# Mutating a minibinder against a streptococcal ArpU family regulator

The binder covers a mostly helical surface of an ArpU family phage transcriptional regulator from Streptococcus, where lysines and arginines lie beside serines, a histidine and a few hydrophobic side chains.

Target sequence: MNIGQEEKRSKKELARNVLCQYRSLCRIAGVDYLTGDLLDSCIDQQNQRQNMALTEVNRIRKAIEGISSAIDKRILEMSFIGQKKVSVYEQMDILSISSSNYHRRKARALLEFIDHWQ

Starting sequence of the 74-residue minibinder: SEKELIQKIIKKQLSAGSPEAFLEGVSKIAKNGEAELAKKVLEQVLKEGIFKDDKEIVELIEDFIFNYEEIIAN

Structure prediction before any mutation:
Amino acid sequence: MNIGQEEKRSKKELARNVLCQYRSLCRIAGVDYLTGDLLDSCIDQQNQRQNMALTEVNRIRKAIEGISSAIDKRILEMSFIGQKKVSVYEQMDILSISSSNYHRRKARALLEFIDHWQ
Amino acid sequence: SEKELIQKIIKKQLSAGSPEAFLEGVSKIAKNGEAELAKKVLEQVLKEGIFKDDKEIVELIEDFIFNYEEIIAN
């Protein structure tokens, strides 16, 4: 195994770990329960944990928006960003892509995500 | 005997004639709820060097393995 492949695997692992926290961070930040600027201001002054979670939510959202391919972006959204996780096989059906195409695109998306997020 | 099963799967799926057909066959095993077995099949293929001369296929196999780890964990 060459060094370049180990670096890619490490980056994909980091990307998955960051993305797997997204739904929990949204709950901590109160994004699902909060609507409007006033609530954000109150939270900012009273709760450092919520403020840190909101900052991380925004960082993840920004990195996702940087994904160049719409299909690749949808794979990450269905896997990690949406309200419910869409199974890998359901994603393939929705996108009408082969297993090889899906796994190649997901690996590429994770590497692009982490490059934007870092 | 798991090693014997893995070897039978490799032999059967390689008979499909192309790396893409091999991966499609392994993918059906994972879809049927045997993602851990599918992962072990692919790990053994890498260990044996069956596709060593095709870097793109090796990287694709590693991508399959990586994503199967997510399926297994969930």

All structures and binding effects described here are computed, not measured. Each round mutates the parent sequence, meaning the best binder so far, and is judged against it. Mutated residues always belong to the binder, and their contact partners to the target.

## Round 1: serine in place of Glu24, phenylalanine in place of Lys31

In binder helix 2, Glu24 grazes target Ser99, while Lys31 rests against Tyr89 and forms a backbone hydrogen bond to it. What does changing both do?

The pair is predicted to be very harmful, leaving no reliable binding position. Losing either polar side chain could be responsible.

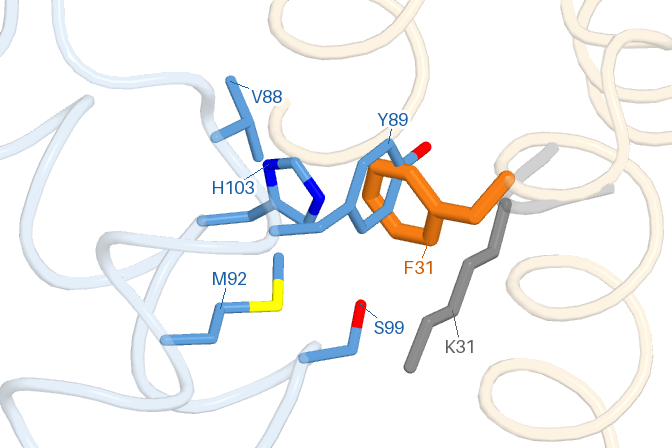
Phenylalanine (orange) in place of Lys31 (gray), overlaid on the parent pose near target Val88, Tyr89 and Met92 (blue). Only one of the repeated predictions is pictured each time, with dashes for its possible hydrogen bonds; some don't hold up in repeat predictions, and the text doesn't count them.

## Round 2: glutamate in place of Lys31, arginine in place of Phe66

Lys31 meets target Tyr89. Phe66, in helix 4, lies against Arg9, Lys12, Glu13, Arg16 and Leu110, with a backbone hydrogen bond to Arg16. How do the new charges fare?

They are predicted to be very harmful, and the binder cannot be placed with confidence. Arginine may be repelled by its three basic neighbors, though the glutamate could also contribute.

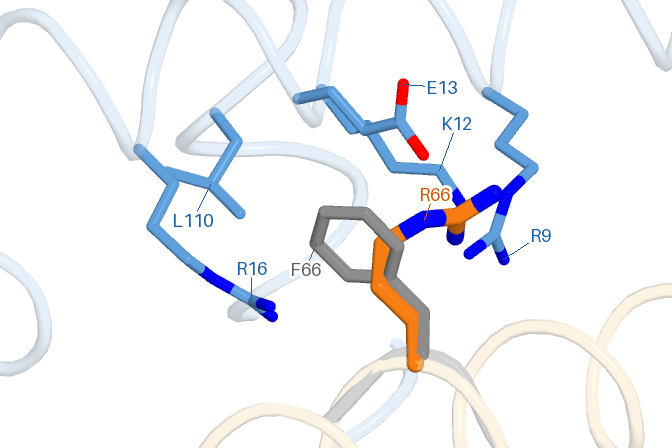
Arginine in place of Phe66, overlaid on the parent pose near target Arg9, Lys12 and Arg16.

## Round 3: valine in place of Leu23, methionine in place of Leu60, aspartate in place of Glu69

Leu23, in helix 2, brushes target Ser100. In helix 4, Leu60 covers Ser100 and Arg104, and Glu69 forms a salt bridge with Arg9. What follows from these conservative mutations?

The set is predicted to be harmful. The binder shifts, bringing Met60 against target Gln21 and Ser24, while Val23 and Asp69 find no steady partners. Binder Phe64 leaves Ser99 and Ser100, and Asp63 leaves Ala107, suggesting that side-chain shape helps set the binder's position.

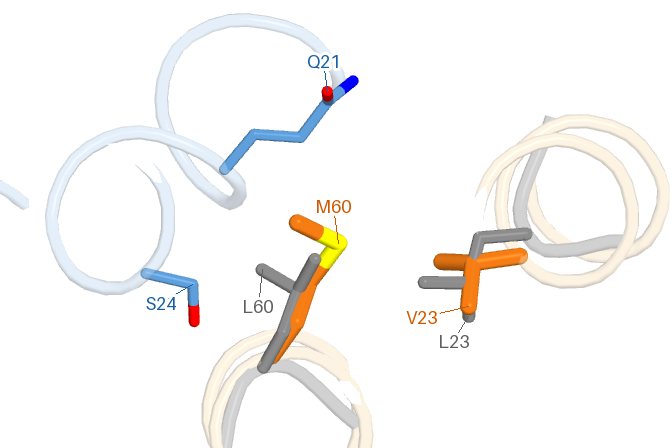
Methionine in place of Leu60 and valine in place of Leu23, with the parent overlaid on the variant's pose, and target Gln21 and Ser24.

## Round 4: aspartate in place of both Glu69 and Glu70

Glu69 pairs with target Arg9, while Glu70 leans on Arg16 and forms salt bridges with Lys85 and Lys106. What happens when each acid is one carbon shorter?

The shortening is predicted to be harmful. Asp69 only skims Arg16, and Asp70 pairs with Arg16 instead of the lysines. Charge is unchanged, so reach probably matters.

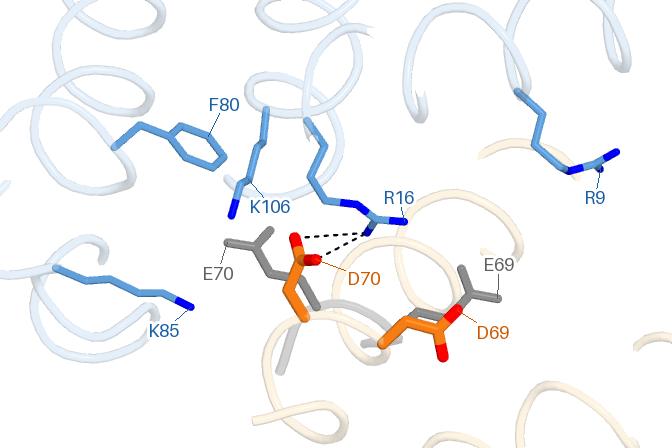
Aspartates in place of Glu69 and Glu70, with target Arg9, Arg16, Lys85 and Lys106.

## Round 5: glutamate in place of Lys31, tyrosine in place of Phe66

Lys31 touches target Tyr89, and Phe66 sits among Arg9, Lys12, Glu13, Arg16 and Leu110. What do a reversed charge and an added hydroxyl do?

Together they are predicted to be very harmful, and no dependable complex emerges. The glutamate, shared with round 2, is a suspect, but the hydroxyl may also fit poorly.

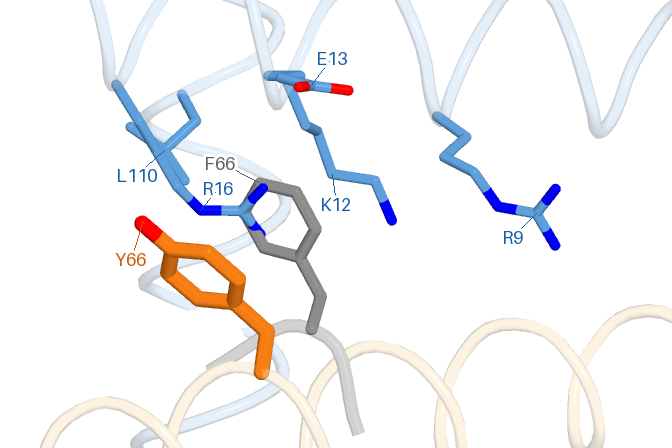
Tyrosine in place of Phe66, with target Lys12, Glu13, Arg16 and Leu110.

## Round 6: valine in place of Leu60, methionine in place of Phe66, arginine in place of Glu70

Leu60 contacts target Ser100 and Arg104, Phe66 occupies the patch around Arg16, and Glu70 bridges Lys85 and Lys106. How does the binder respond?

This combination is predicted to be very harmful, leaving its placement uncertain. Arginine would face two lysines, making repulsion plausible, and the other mutations may loosen the packing.

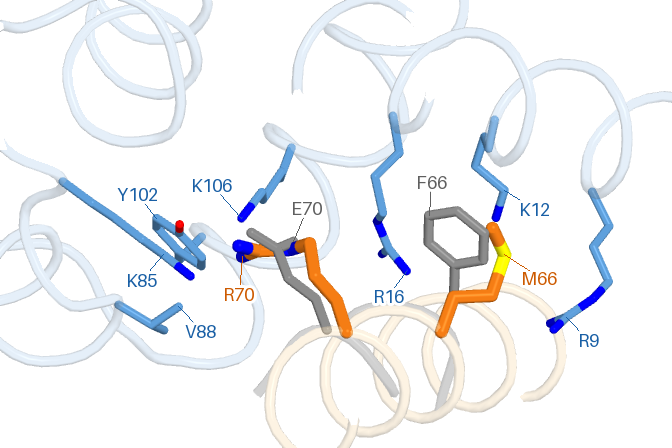
Methionine in place of Phe66 and arginine in place of Glu70, overlaid on the parent pose near target Arg16, Lys85 and Lys106.

## Round 7: glutamate in place of Lys31, lysine in place of Leu60

Lys31 lies on target Tyr89, and Leu60 on Ser100 and Arg104. What comes of putting an acid at one site and a base at the other?

Doing so is predicted to be very harmful, with no convincing docking. Lys60 would bring a positive charge beside Arg104, although its effect cannot be separated from that of Glu31.

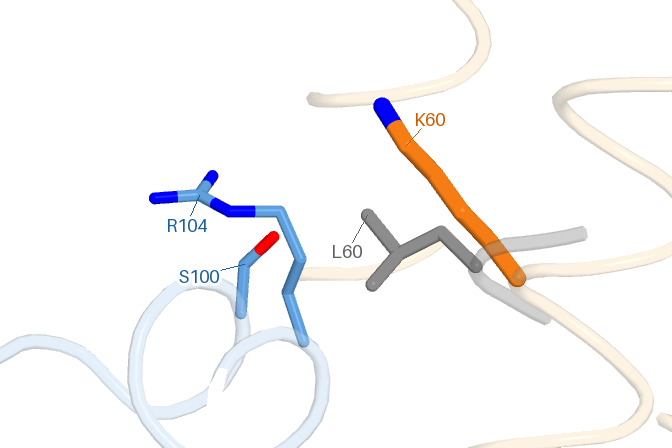
Lysine in place of Leu60, with target Ser100 and Arg104.

## Round 8: serine in place of Glu62, lysine in place of Phe64, tyrosine in place of Asn67

Along helix 4, Glu62 grazes target Gln5, Phe64 covers Ser99, Ser100 and His103, and Asn67 touches and hydrogen-bonds to His103. What is the effect of replacing all three?

The mutations are predicted to be very harmful, and the binder has no clear seat. A likely cause is that two partners of His103 change at once.

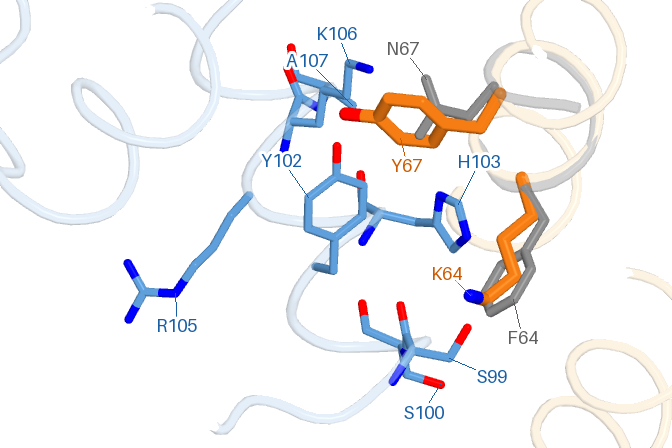
Lysine in place of Phe64 and tyrosine in place of Asn67, overlaid on the parent pose near target Ser99, Ser100 and His103.

## Round 9: leucine in place of Glu59, methionine in place of Phe66, tyrosine in place of Ile71

Glu59 lightly touches target Gln5 and Lys8, Phe66 nestles by Arg16, and Ile71 meets Val88. How do these mutations along helix 4 turn out?

They are predicted to be very harmful, giving no trustworthy arrangement. Methionine may be a poor substitute for a flat ring, or tyrosine may crowd Val88.

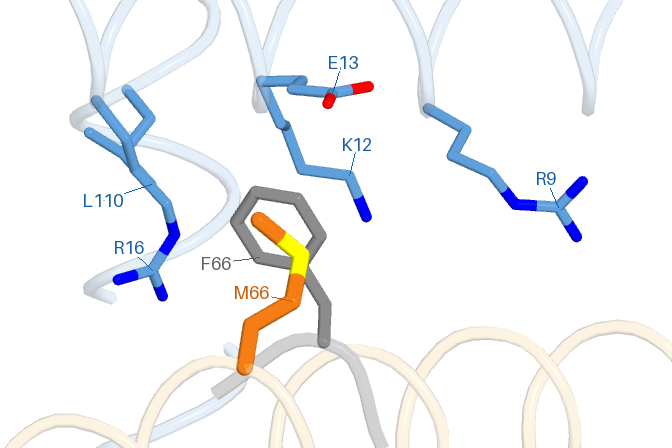
Methionine in place of Phe66, with target Arg9, Lys12, Arg16 and Leu110.

## Round 10: leucine in place of Glu36, aspartate in place of Asn67

Glu36, in helix 3, has no steady target partner, while Asn67 hydrogen-bonds to His103. What happens when one acid is removed and another added?

The exchange is predicted to be helpful, and both mutations enter the parent sequence. Asp67 keeps the hydrogen bond and adds a salt bridge with Lys106, while Leu36 stays off the interface. Elsewhere, binder Glu20 gains contacts with Ser100 and Arg104, and a few others lapse, including the bond from Ser27 to target Ser99. An acid of asparagine's size plausibly suits this basic surface, though neither mutation is tested alone.

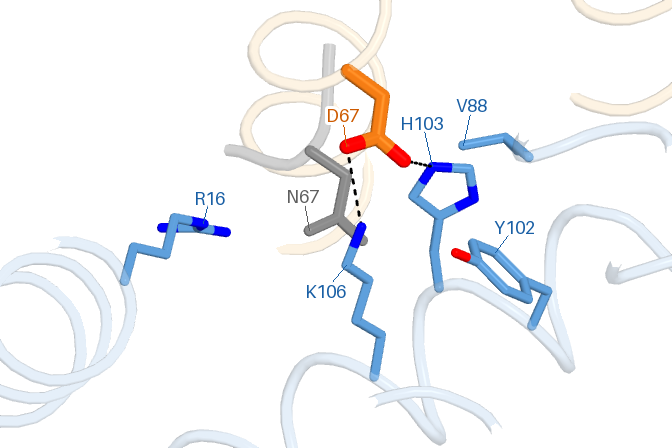
Aspartate in place of Asn67, with target His103 and Lys106.

## Round 11: asparagine in place of Leu23, leucine in place of Asp67

Leu23 skims target Ser99 and Ser100, and Asp67 engages His103 and Lys106. What does switching the polarity of each do?

The switch is predicted to be very harmful, and no binding position is well supported. Leucine's side chain can form neither of aspartate's polar interactions, which may explain much of the loss.

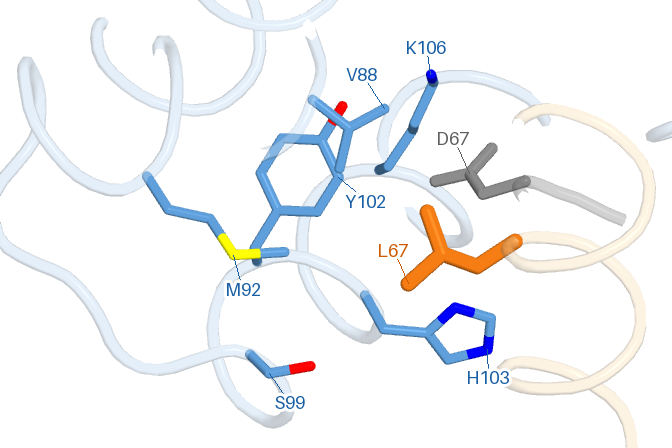
Leucine in place of Asp67, with target Tyr102, His103 and Lys106.

## Round 12: glutamate in place of both Lys31 and Lys55, leucine in place of Phe64

Lys31 contacts target Tyr89, Lys55 in helix 4 contacts Gln5, and Phe64 spans Ser99, Ser100 and His103. How does this variant compare?

Its mutations are predicted to be very harmful, leaving the complex unresolved. Leucine may cover less surface than the ring, but the two charge reversals cloud the cause.

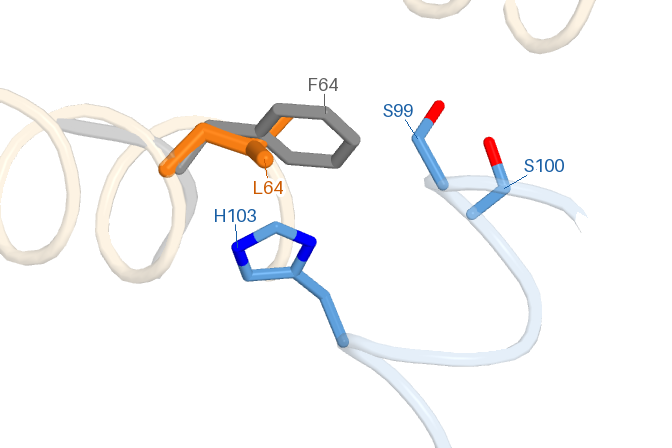
Leucine in place of Phe64, overlaid on the parent pose near target Ser99, Ser100 and His103.

## Round 13: glutamate in place of Lys8, aspartate in place of Glu62, tyrosine in place of Phe64

The binder's Lys8, in helix 1, makes no lasting contact. Glu62 now pairs with target Arg9, and Phe64 lies over Ser99, Ser100 and His103. What results from mutating them together?

The trio is predicted to be helpful and is carried forward. Tyr64 retains the ring's packing and adds hydrogen bonds to the Ser99 side chain and the backbones of both serines. Asp62 still pairs with Arg9, and Glu8 has no steady partner. The hydroxyl is an appealing explanation, but its contribution is not isolated.

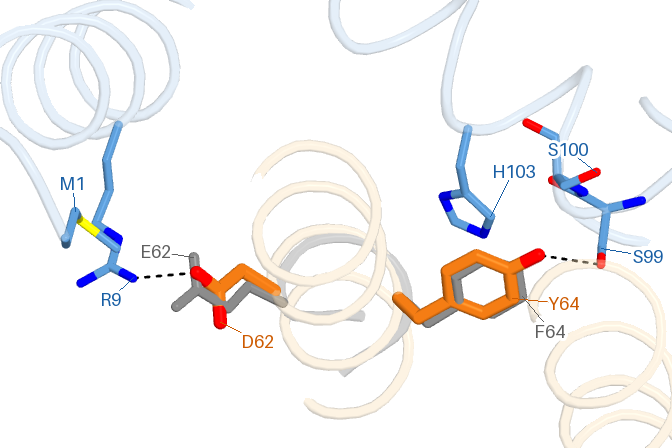
Tyrosine in place of Phe64 and aspartate in place of Glu62, with target Arg9, Ser99, Ser100 and His103.

## Round 14: isoleucine in place of Leu46, aspartate in place of Glu56

Leu46, in helix 3, has no regular target contact, while Glu56, in helix 4, forms a salt bridge with Arg104. What do their close relatives do here?

These mutations are predicted to be helpful and join the parent sequence. Neither new residue steadily touches the target. Binder Asp63 gains packing against His103 and Ala107, and Phe66 against Arg9, while Glu20 and Lys55 lose packing. The contacts do not clearly explain the gain.

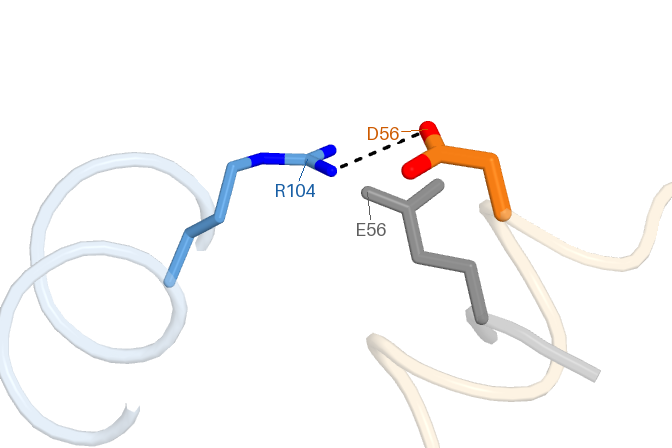
Aspartate in place of Glu56, with target Arg104.

## Round 15: serine in place of Glu20, arginine in place of Lys31

In helix 2, Glu20 now only brushes target Ser100, and Lys31 rests on Tyr89. What follows from trimming one and enlarging the other?

The pair is predicted to be harmless but brings no clear gain, so the parent sequence stays. Ser20 has no steady contact, while Arg31 keeps Tyr89 and adds a salt bridge with Asp93. That nearby target acid might also explain why variants with Glu31 fare badly.

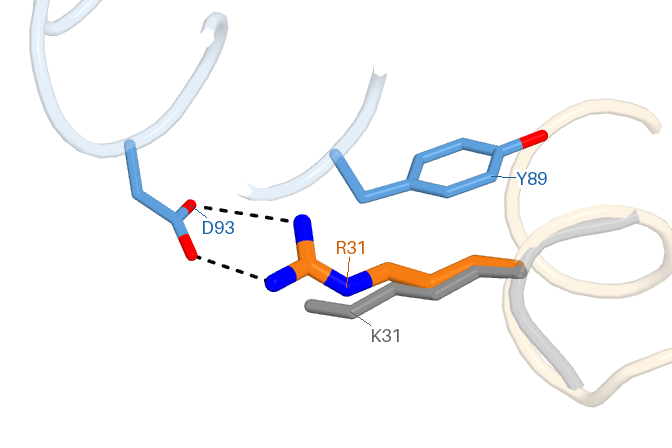
Arginine in place of Lys31, with target Tyr89 and Asp93.

## Round 16: glutamine in place of Glu70, methionine in place of Ile71

Glu70 lies against target Arg16 and bridges Lys85 and Lys106, while Ile71 touches Val88. How do a neutral amide and an unbranched chain perform?

They are predicted to be very harmful, with no credible placement of the binder. Glutamine has glutamate's reach without its charge, suggesting that the salt bridges matter, although methionine may share the blame.

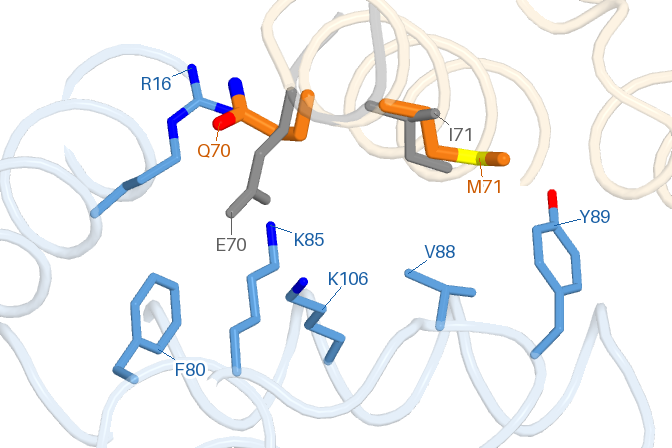
Glutamine in place of Glu70 and methionine in place of Ile71, overlaid on the parent pose near target Lys85, Val88 and Lys106.

## Round 17: tryptophan in place of Lys31, threonine in place of Tyr64

Lys31 meets target Tyr89, while Tyr64 covers Ser99, Ser100 and His103 and hydrogen-bonds to both serines. What happens when one site gains a ring and the other loses one?

The trade is predicted to be harmful. Trp31 spreads across Val88, Tyr89 and Met92, but Thr64 reaches only His103, which binder Asp63 no longer packs against. Losing the serine contacts probably outweighs any benefit from tryptophan.

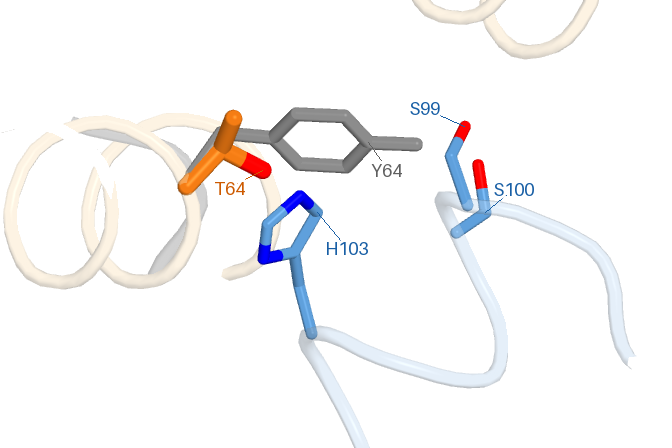
Threonine in place of Tyr64, with target Ser99, Ser100 and His103.

## Round 18: glutamate in place of Lys31, leucine in place of Tyr64, tyrosine in place of Asp67

Lys31 touches target Tyr89, Tyr64 bonds to Ser99 and Ser100, and Asp67 bonds to His103. Where does this combination lead?

It is predicted to be very harmful, and the binding geometry is uncertain. Lost hydrogen bonds and crowding near His103 are plausible causes, alongside the charge reversal at position 31.

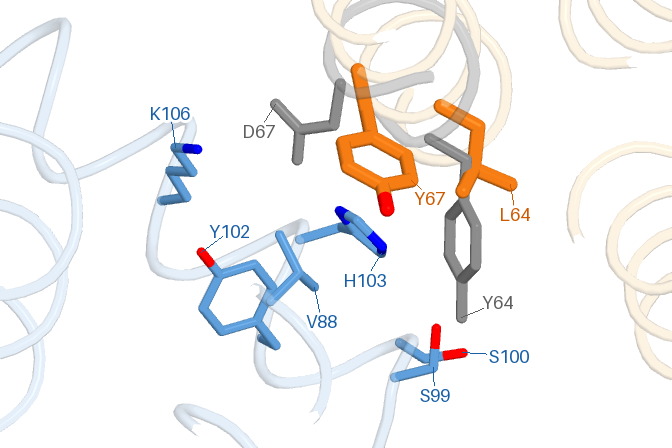
Leucine in place of Tyr64 and tyrosine in place of Asp67, with target Ser99, Ser100 and His103.

## The resulting binder

The best design overall is the parent sequence from round 14: SEKELIQEIIKKQLSAGSPEAFLEGVSKIAKNGEALLAKKVLEQVIKEGIFKDDKDIVELIDDYIFDYEEIIAN

It carries Glu8, Leu36, Ile46, Asp56, Asp62, Tyr64 and Asp67 from rounds 10, 13 and 14. It is predicted to be far better than the starting binder, with a confidently modelled interface.

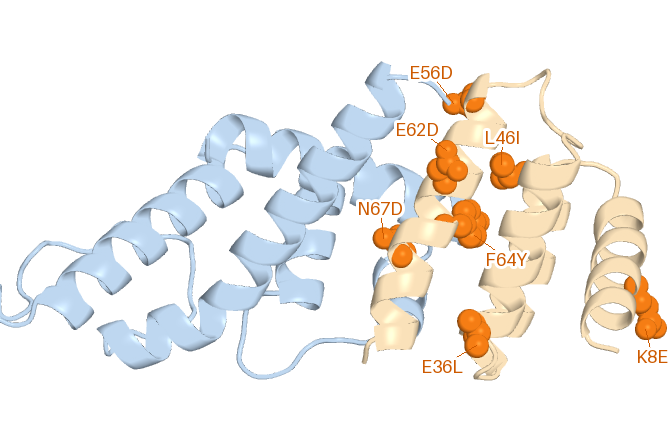
The whole final complex, with the target pale blue, the binder pale orange and side chains that differ from the start as orange spheres.

## What this target wants from a binder

The predictions favor an acidic helix 4 facing the target's basic residues. Binder Glu59 pairs with target Lys8, Asp63 with Lys12, Glu69 with Arg9, and Glu70 with Lys85 and Lys106. Long acids are favored at 69 and 70, and a small hydrogen-bonding residue at 67, with aspartate meeting His103 in the best design.

Between the charges, the predictions favor an aromatic ring at 64, particularly tyrosine against target Ser99, Ser100 and His103, and phenylalanine at 66 beside Lys12 and Arg16. Binder Leu60 and Ile71 extend the packing. From helix 2, Glu24 hydrogen-bonds to target Ser99, and either lysine or arginine at 31 suits Tyr89.

The predictions disfavor glutamate at 31, positive charges at 60, 64, 66 or 70, loss of either ring, leucine or tyrosine at 67, and a shortened or neutralized Glu70. Because every round combines mutations, each preference for a single position remains an inference.